# Reading a minibinder interface on carbonic anhydrase

The starting design is a 65-residue minibinder aimed at a carbonic anhydrase from Planctomycetia.

Target sequence: MPDTPDTAPTAPPDRSREPGQGLTKEEALHRLLEGHWRYLENSRLQRTVTAADRGLHAQGQYPFAALLGCADSRVAPELIFDQGQGDLFVVRVAGNIIGLSGLASLEYAVQNLGVRLIVVMGHENCGAVKAALDVHDAPGPIGYLLREIAPAVEVARTAPGPLLDRAVECNVKHTVNNILERSETLKKYVDDGQLRVVGIVYRLSSGDIEFHATAG

Starting binder: MSIKEKIREIIRSDKSPKEKVEELKKIKGVEVNEKGDFPSLFYAEKGFHYVELKYDDKTFIYPLS

Folding the sequences together gives this model.
Amino acid sequence: MPDTPDTAPTAPPDRSREPGQGLTKEEALHRLLEGHWRYLENSRLQRTVTAADRGLHAQGQYPFAALLGCADSRVAPELIFDQGQGDLFVVRVAGNIIGLSGLASLEYAVQNLGVRLIVVMGHENCGAVKAALDVHDAPGPIGYLLREIAPAVEVARTAPGPLLDRAVECNVKHTVNNILERSETLKKYVDDGQLRVVGIVYRLSSGDIEFHATAG
Amino acid sequence: MSIKEKIREIIRSDKSPKEKVEELKKIKGVEVNEKGDFPSLFYAEKGFHYVELKYDDKTFIYPLS
């Protein structure tokens, strides 16, 4: 069998079925930015989910990034970043706060799925943050939500500009800090240069994303 | 035309990444963050084409190509 050089270009390795799709924190961010640009320009990719796709999804997941976002019905991460089924590991909770189950989910994405980018996404006119401006506590599980947001609201009161906007921004920063304070595992990945955590605010009115925090 | 629309027109154009950065620097009220965590020219040399901008006391990152 001849060992002659193959003059035809070899196909690049298919990394779509590898942990984190083989992407570094920088490559993952770049892919999200490109997808968000397509969203802004109304040039989203045409996506279908075939029977073959469903078969592959049933065998495993290979997200390239994790996102902690608000549960708000207007803030669907796959749409905003123009990504397909299986591309993002998504945690959504009102007010994009980080509790134990969310933290465990993010650790799983990084440790077990090879994700190297976490995005904390707050958004313009967040109802949970707005509720926390008026009330810092309440009976039942919603009180936990308000208490988790309240420190960010207190910081926001000292900043110039519209209070709700500042509170949304501060809540994103606070959540990024909480992730790293509450997870020794994620903090180590960040300190070792493997993981990036970014905090952004999505503007409902324009579709823009604003960057407010970064670690790693 | 707003600062945001001026930026988007430059990003949308067919100019090179370097040319887009130079045009962005000319917009009054826009700072290109060359020393931040996402330096525009450094990432272009590493094969990533995006730019970090600050305006209205907020930071934005846009693709250059």

The binder's fourth strand pairs with a target strand at F211. Its third strand lies against the target helix carrying H30 and L33, and its first helix meets target W37 and E41.

All structures are computed, and so is every verdict on whether binding rises, falls or holds. Each step makes substitutions in the template, the best binder so far.

## Step 1. Position 50

Y to F at position 50 removes a hydroxyl from a third-strand residue resting on target H30 and L33. Predicted binding is about the same. F50 keeps both contacts, suggesting that the ring does the work.

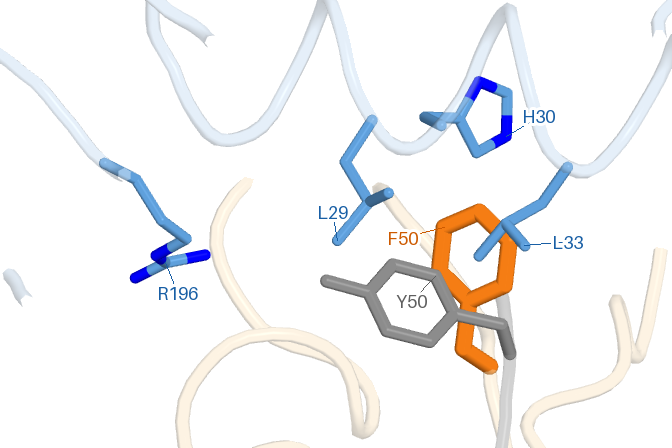
Y to F at position 50 near target L29, H30, L33 and R196, with the old side chain gray, the new one orange and target residues blue. Dashes in these pictures mark polar contacts in a single prediction; some don't hold up in repeat predictions, and the text doesn't count them.

## Step 2. Position 37

D to A at position 37 trims a loop residue that grazes target R196. The prediction hardly moves. A37 only brushes target T214, so this acid seems to contribute little.

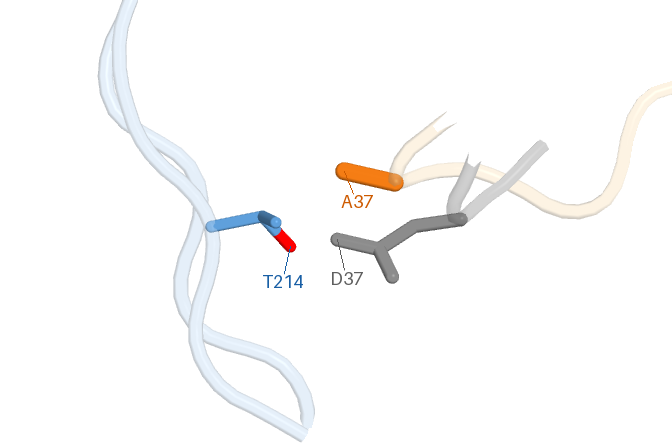
D to A at position 37, beside target T214.

## Step 3. Position 48

F to Q at position 48 replaces a third-strand ring lying against target E27 and H30. The variant comes out level in the prediction. Q48 retains only H30, so a ring appears optional here.

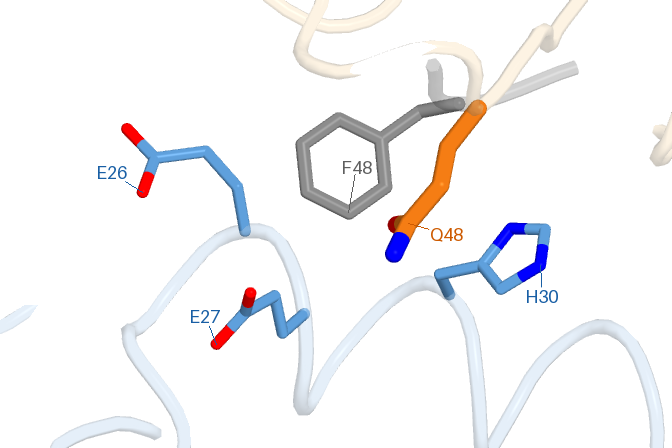
F to Q at position 48, with target E26, E27 and H30.

## Step 4. Position 61

I to L at position 61 reshapes a fourth-strand side chain touching target L33 and F211. This is predicted to boost binding, and the variant becomes the template.

L61 additionally reaches target L29. Binder F38 gains target V198, Y50 gains L29, and the H49 backbone hydrogen-bonds to H30. Leucine branches farther from the backbone than isoleucine, which probably suits this hydrophobic patch and lets its neighbors settle closer.

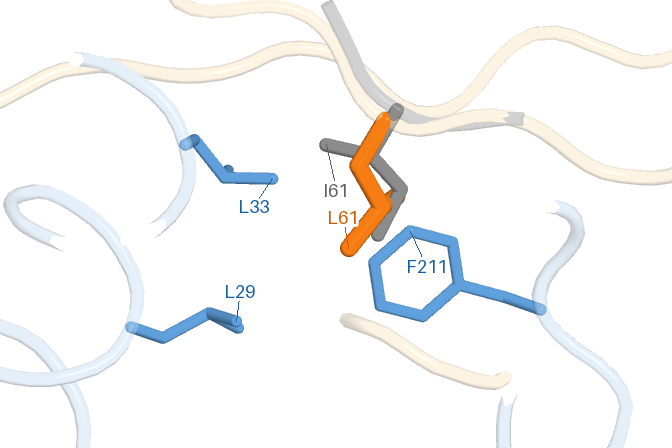
I to L at position 61, among target L29, L33 and F211.

## Step 5. Positions 8, 37, 60 and 61

The substitutions are R to F at position 8, D to N at 37, F to Q at 60 and L to I at 61. On the target, R8 engages W37, L40 and E41, D37 grazes T214, F60 covers I209 and E210, and L61 meets L29, L33 and F211.

The variant falls far behind in the prediction, with no reliable placement. Reversing step 4 plausibly contributes, but the substitutions cannot be separated.

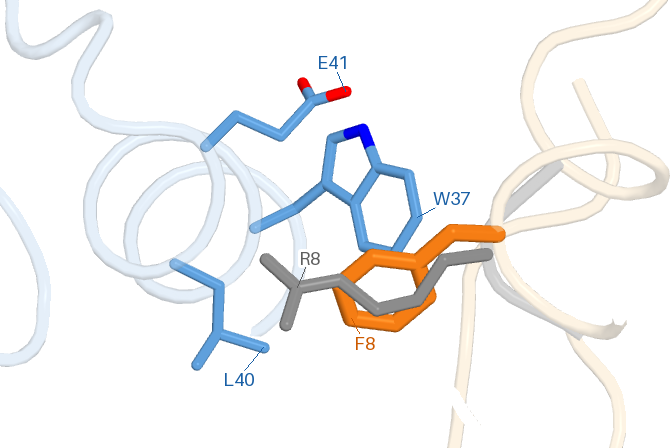
R to F at position 8, with target W37, L40 and E41.

## Step 6. Position 59

T to E at position 59 changes a fourth-strand residue that both touches target F211 and hydrogen-bonds to it, backbone to backbone. Predicted binding diminishes sharply.

E59 keeps the bond but loses the packing. Binder F38 also loses target V198 and F211, and F60 loses I209. A charge beside this hydrophobic surface probably loosens the surrounding fit.

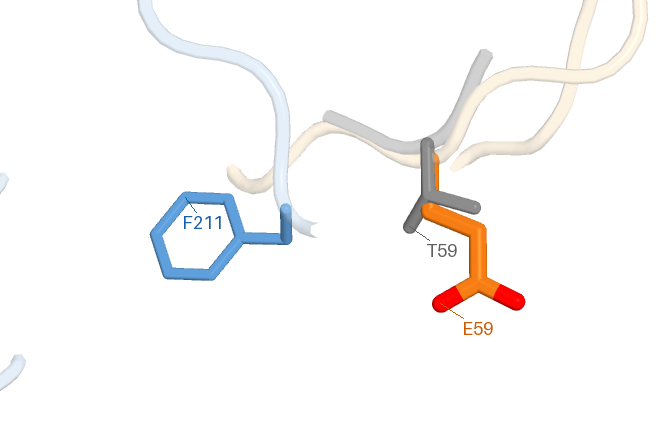
T to E at position 59, beside target F211.

## Step 7. Positions 48, 49, 60 and 65

This step combines F to Y at position 48, H to A at 49, F to Y at 60 and S to N at 65. On the target, F48 touches E27 and H30, the H49 backbone bonds to H30, F60 covers I209 and E210, and terminal S65 skims H30 and E34.

The combination comes out ahead in the prediction and becomes the template, carrying L61 forward.

Y48 keeps only H30, while A49 and Y60 preserve the earlier contacts. N65 hydrogen-bonds to target H30, binder Y43 does so to E26, and binder D37 settles against T214. The added bonds may help, though no single substitution can take the credit.

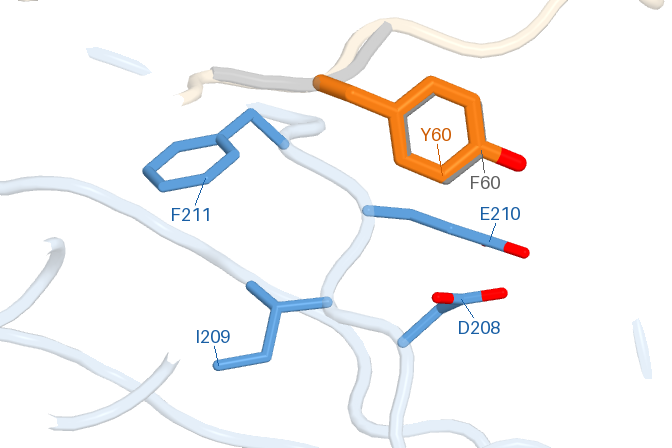
F to Y at position 60, along target D208, I209, E210 and F211.

## Step 8. Positions 8, 38, 41 and 61

Here R goes to Q at position 8, F to M at 38, L to F at 41 and L to Q at 61. R8 holds target W37, L40 and E41. Loop residue F38 touches target L29, V198, F211 and T214, L61 shares that patch, and L41 has no consistent partner.

Predicted binding drops steeply, and the binder sits differently. Q8 now meets target E34, M38 meets F211 and H212, F41 meets K173 and N177, and Q61 meets E210 and F211. Disrupting the hydrophobic cluster may explain the shift.

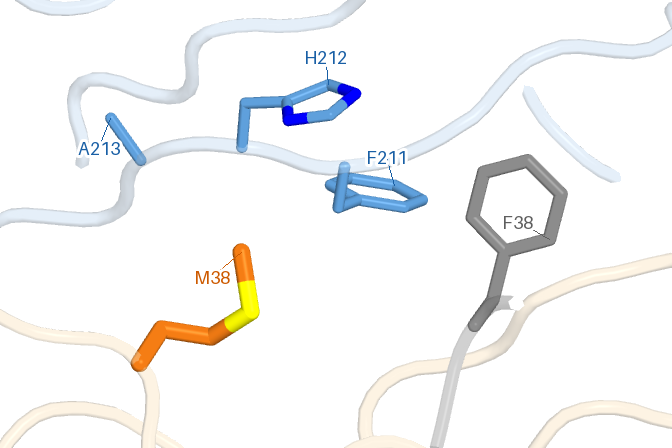
F to M at position 38 near target F211, H212 and A213, with the old binder laid onto the new pose.

## Step 9. Position 50

Y to F at position 50 returns, with the tyrosine now touching target L29, H30 and L33. Predicted binding holds steady. F50 preserves these contacts, so the hydroxyl again looks dispensable.

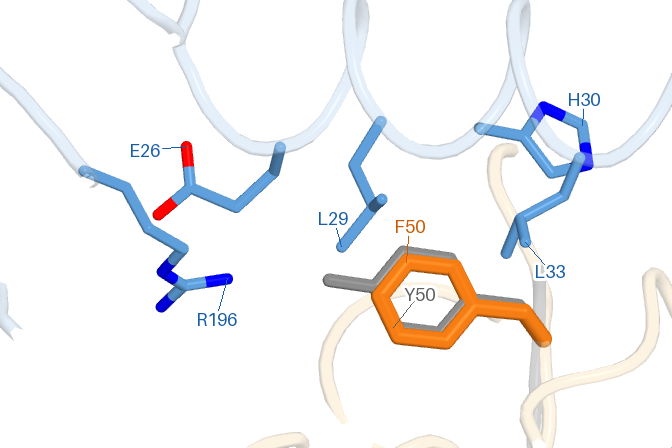
Y to F at position 50, with target E26, L29, H30, L33 and R196.

## Step 10. Position 65

N to E at position 65 replaces the hydrogen-bond partner of target H30. The prediction is essentially unchanged. E65 merely grazes target E34 and binder Y43 loses E26, while binder F38, L41 and A49 gain packing. Neither lost hydrogen bond seems essential.

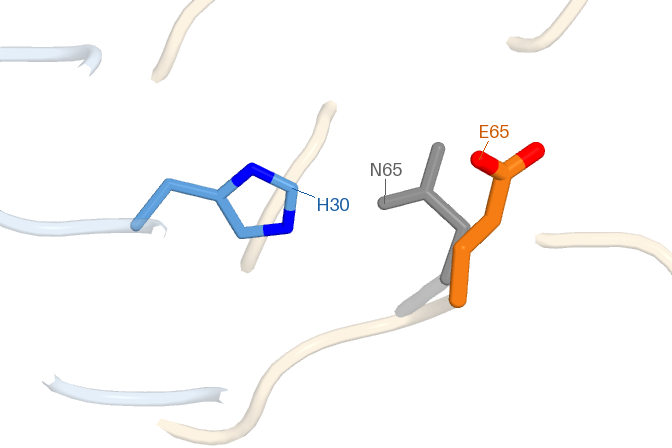
N to E at position 65, near target H30.

## Step 11. Position 8

R to Y at position 8 alters a helix residue that lies on target W37, bonds to the L40 backbone and forms a salt bridge with E41. The two designs are about even in the prediction. Y8 keeps W37 and hydrogen-bonds to target D208, perhaps compensating for the lost polar contacts.

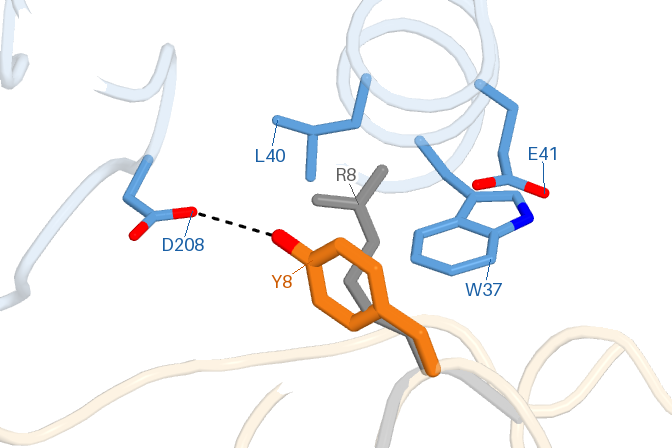
R to Y at position 8, with target W37, L40, E41 and D208.

## Step 12. Positions 38, 48, 60 and 61

The substitutions are F to Y at position 38, Y to P at 48, Y to L at 60 and L to I at 61. F38 and L61 share target L29 and F211, Y48 touches H30, and Y60 covers I209 and E210.

The set is predicted to diminish binding greatly, and no dependable pose emerges. Proline may disturb the third strand, or the added hydroxyl may suit the hydrophobic patch poorly.

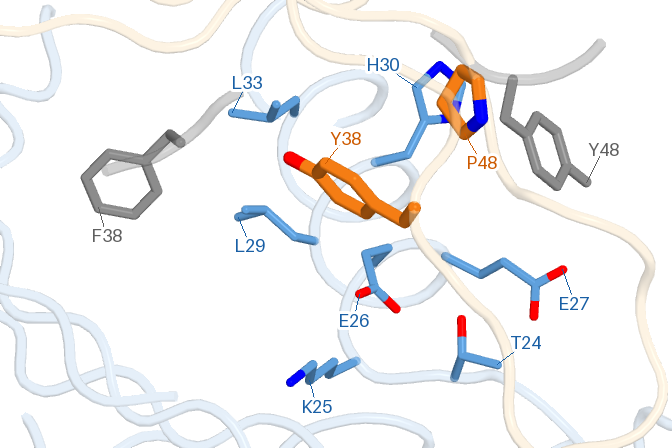
F to Y at position 38 and Y to P at 48 near target E26, L29, H30 and L33, with the variant laid onto the earlier pose.

## Step 13. Position 8

R to V at position 8 shortens the side chain spanning target W37, L40 and E41. The variant comes out behind in the prediction. V8 touches only W37. Unlike arginine or tyrosine, valine offers no polar tip, which likely explains the difference.

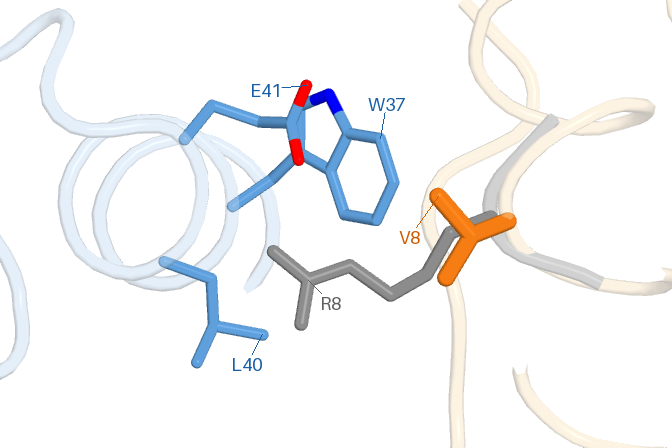
R to V at position 8, with target W37, L40 and E41.

## Step 14. Positions 4, 38, 49 and 50

This step makes K to R at position 4, F to W at 38, A to V at 49 and Y to V at 50. On the target, K4 pairs with D208, F38 fills the patch around V198, the A49 backbone bonds to H30, and Y50 covers L29, H30 and L33.

The variant trails badly in the prediction, and its position is uncertain. Tryptophan may crowd the patch while V50 covers too little helix.

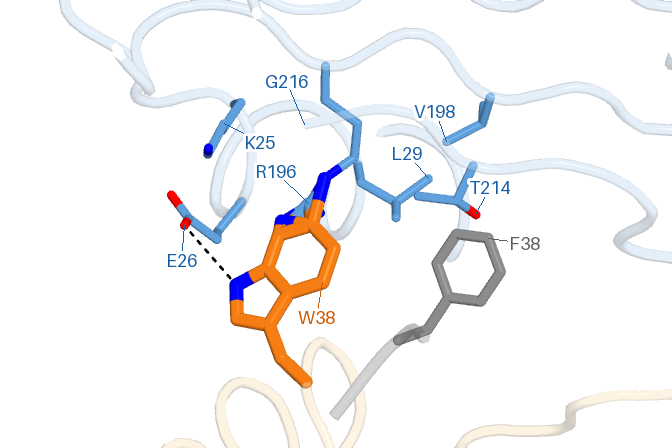
F to W at position 38, near target L29, R196, V198 and T214.

## Step 15. Positions 43, 49, 58 and 59

Here Y goes to N at position 43, A to H at 49, K to E at 58 and T to I at 59. On the target, Y43 bonds to E26, A49 to H30 and T59 to F211, while K58 forms salt bridges with E169 and E210 near R166.

Predicted binding diminishes greatly. H49 and I59 keep the earlier contacts, but N43 has no steady partner. E58 pairs with target R166 and bonds to H212, yet faces the acids E169 and E210. That repulsion is a plausible cause, though it is not isolated.

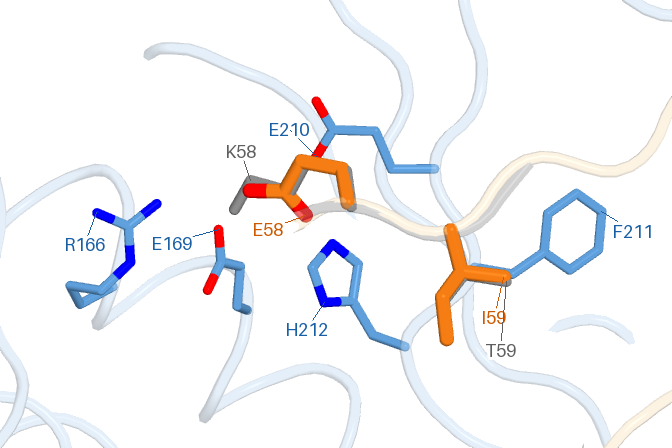
K to E at position 58 and T to I at 59, with target R166, E169, E210, F211 and H212.

## Step 16. Positions 8, 50, 61 and 65

The substitutions are R to Q at position 8, Y to R at 50, L to R at 61 and N to S at 65. R8 engages target W37, L40 and E41, Y50 and L61 both touch L29 and L33, and N65 bonds to H30.

The variant lands far behind in the prediction, without a trustworthy pose. Burying arginines against target leucines is probably costly.

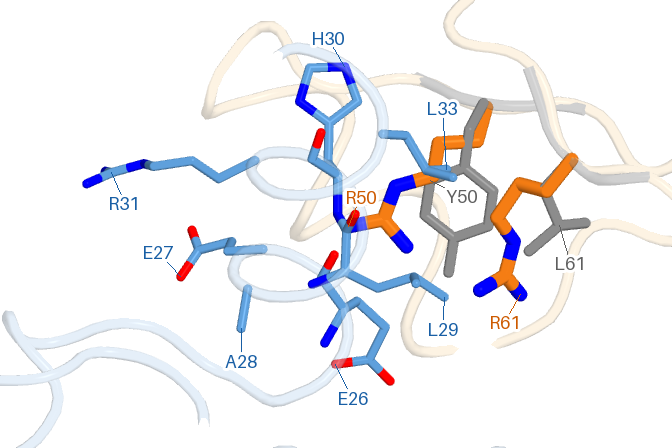
Y to R at position 50 and L to R at 61 near target L29, H30 and L33, with the variant laid onto the earlier pose.

## Step 17. Positions 49, 50, 60 and 65

This step combines A to S at position 49, Y to L at 50, Y to L at 60 and N to L at 65. A49 and N65 bond to target H30, Y50 rests on the same helix, and Y60 covers I209 and E210.

A large loss of binding is predicted, with no convincing placement. Leucine may be a poor stand-in for the broad rings, but the cause is unresolved.

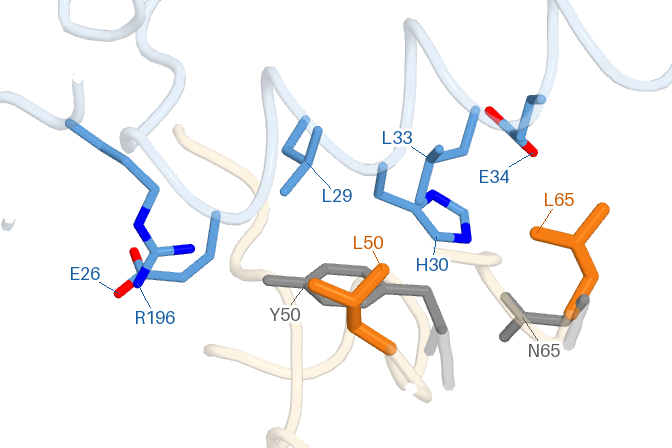
Y to L at position 50 and N to L at 65 near target L29, H30, L33 and E34, with the variant laid onto the earlier pose.

## Step 18. Position 59

T to E at position 59 is tried on the current template, where threonine still touches and bonds to target F211. Again it is predicted to diminish binding sharply. Only the backbone bond survives at E59, while binder F38 loses target V198 and F211, and D37 loses T214. Strand pairing alone appears insufficient.

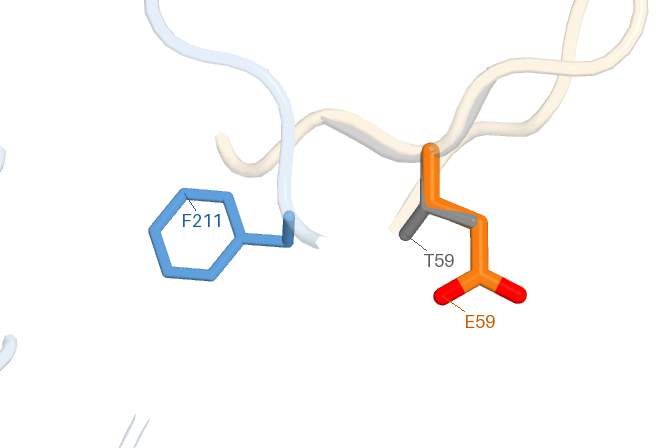
T to E at position 59, beside target F211.

## What the target asks of a binder

The best design is the template from step 7, carrying Y48, A49, Y60, L61 and N65. It comes out far ahead of the start in the prediction, with a confidently modelled interface.

Final binder: MSIKEKIREIIRSDKSPKEKVEELKKIKGVEVNEKGDFPSLFYAEKGYAYVELKYDDKTYLYPLN

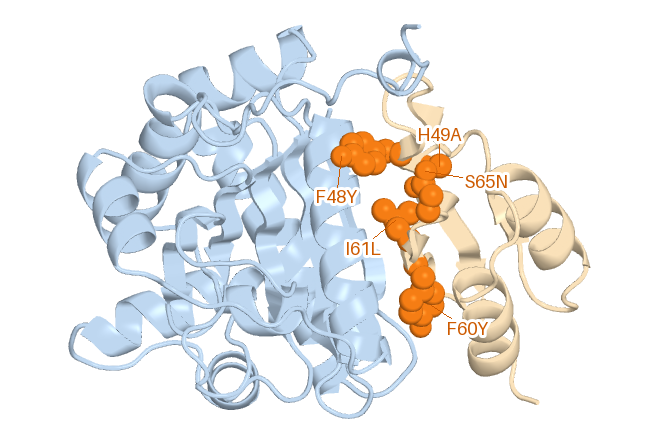
The final complex, with the target pale blue, the binder pale orange and side chains that differ from the start as orange spheres.

The predictions favor a snug hydrophobic cluster against target L29, L33, V198 and F211, with leucine at binder position 61 and threonine at 59 pairing the strands. They also support keeping F38, aromatic rings at 50 and 60, and K58 facing the target's acids, although that evidence comes largely from combined substitutions.

Position 8 does best with a long, polar-tipped side chain that lies on target W37 and reaches a polar partner. Positions 37, 48 and 65 tolerate the single substitutions tried. The predictions argue against glutamate at 59, valine at 8 and, less directly, polar or charged side chains at 61.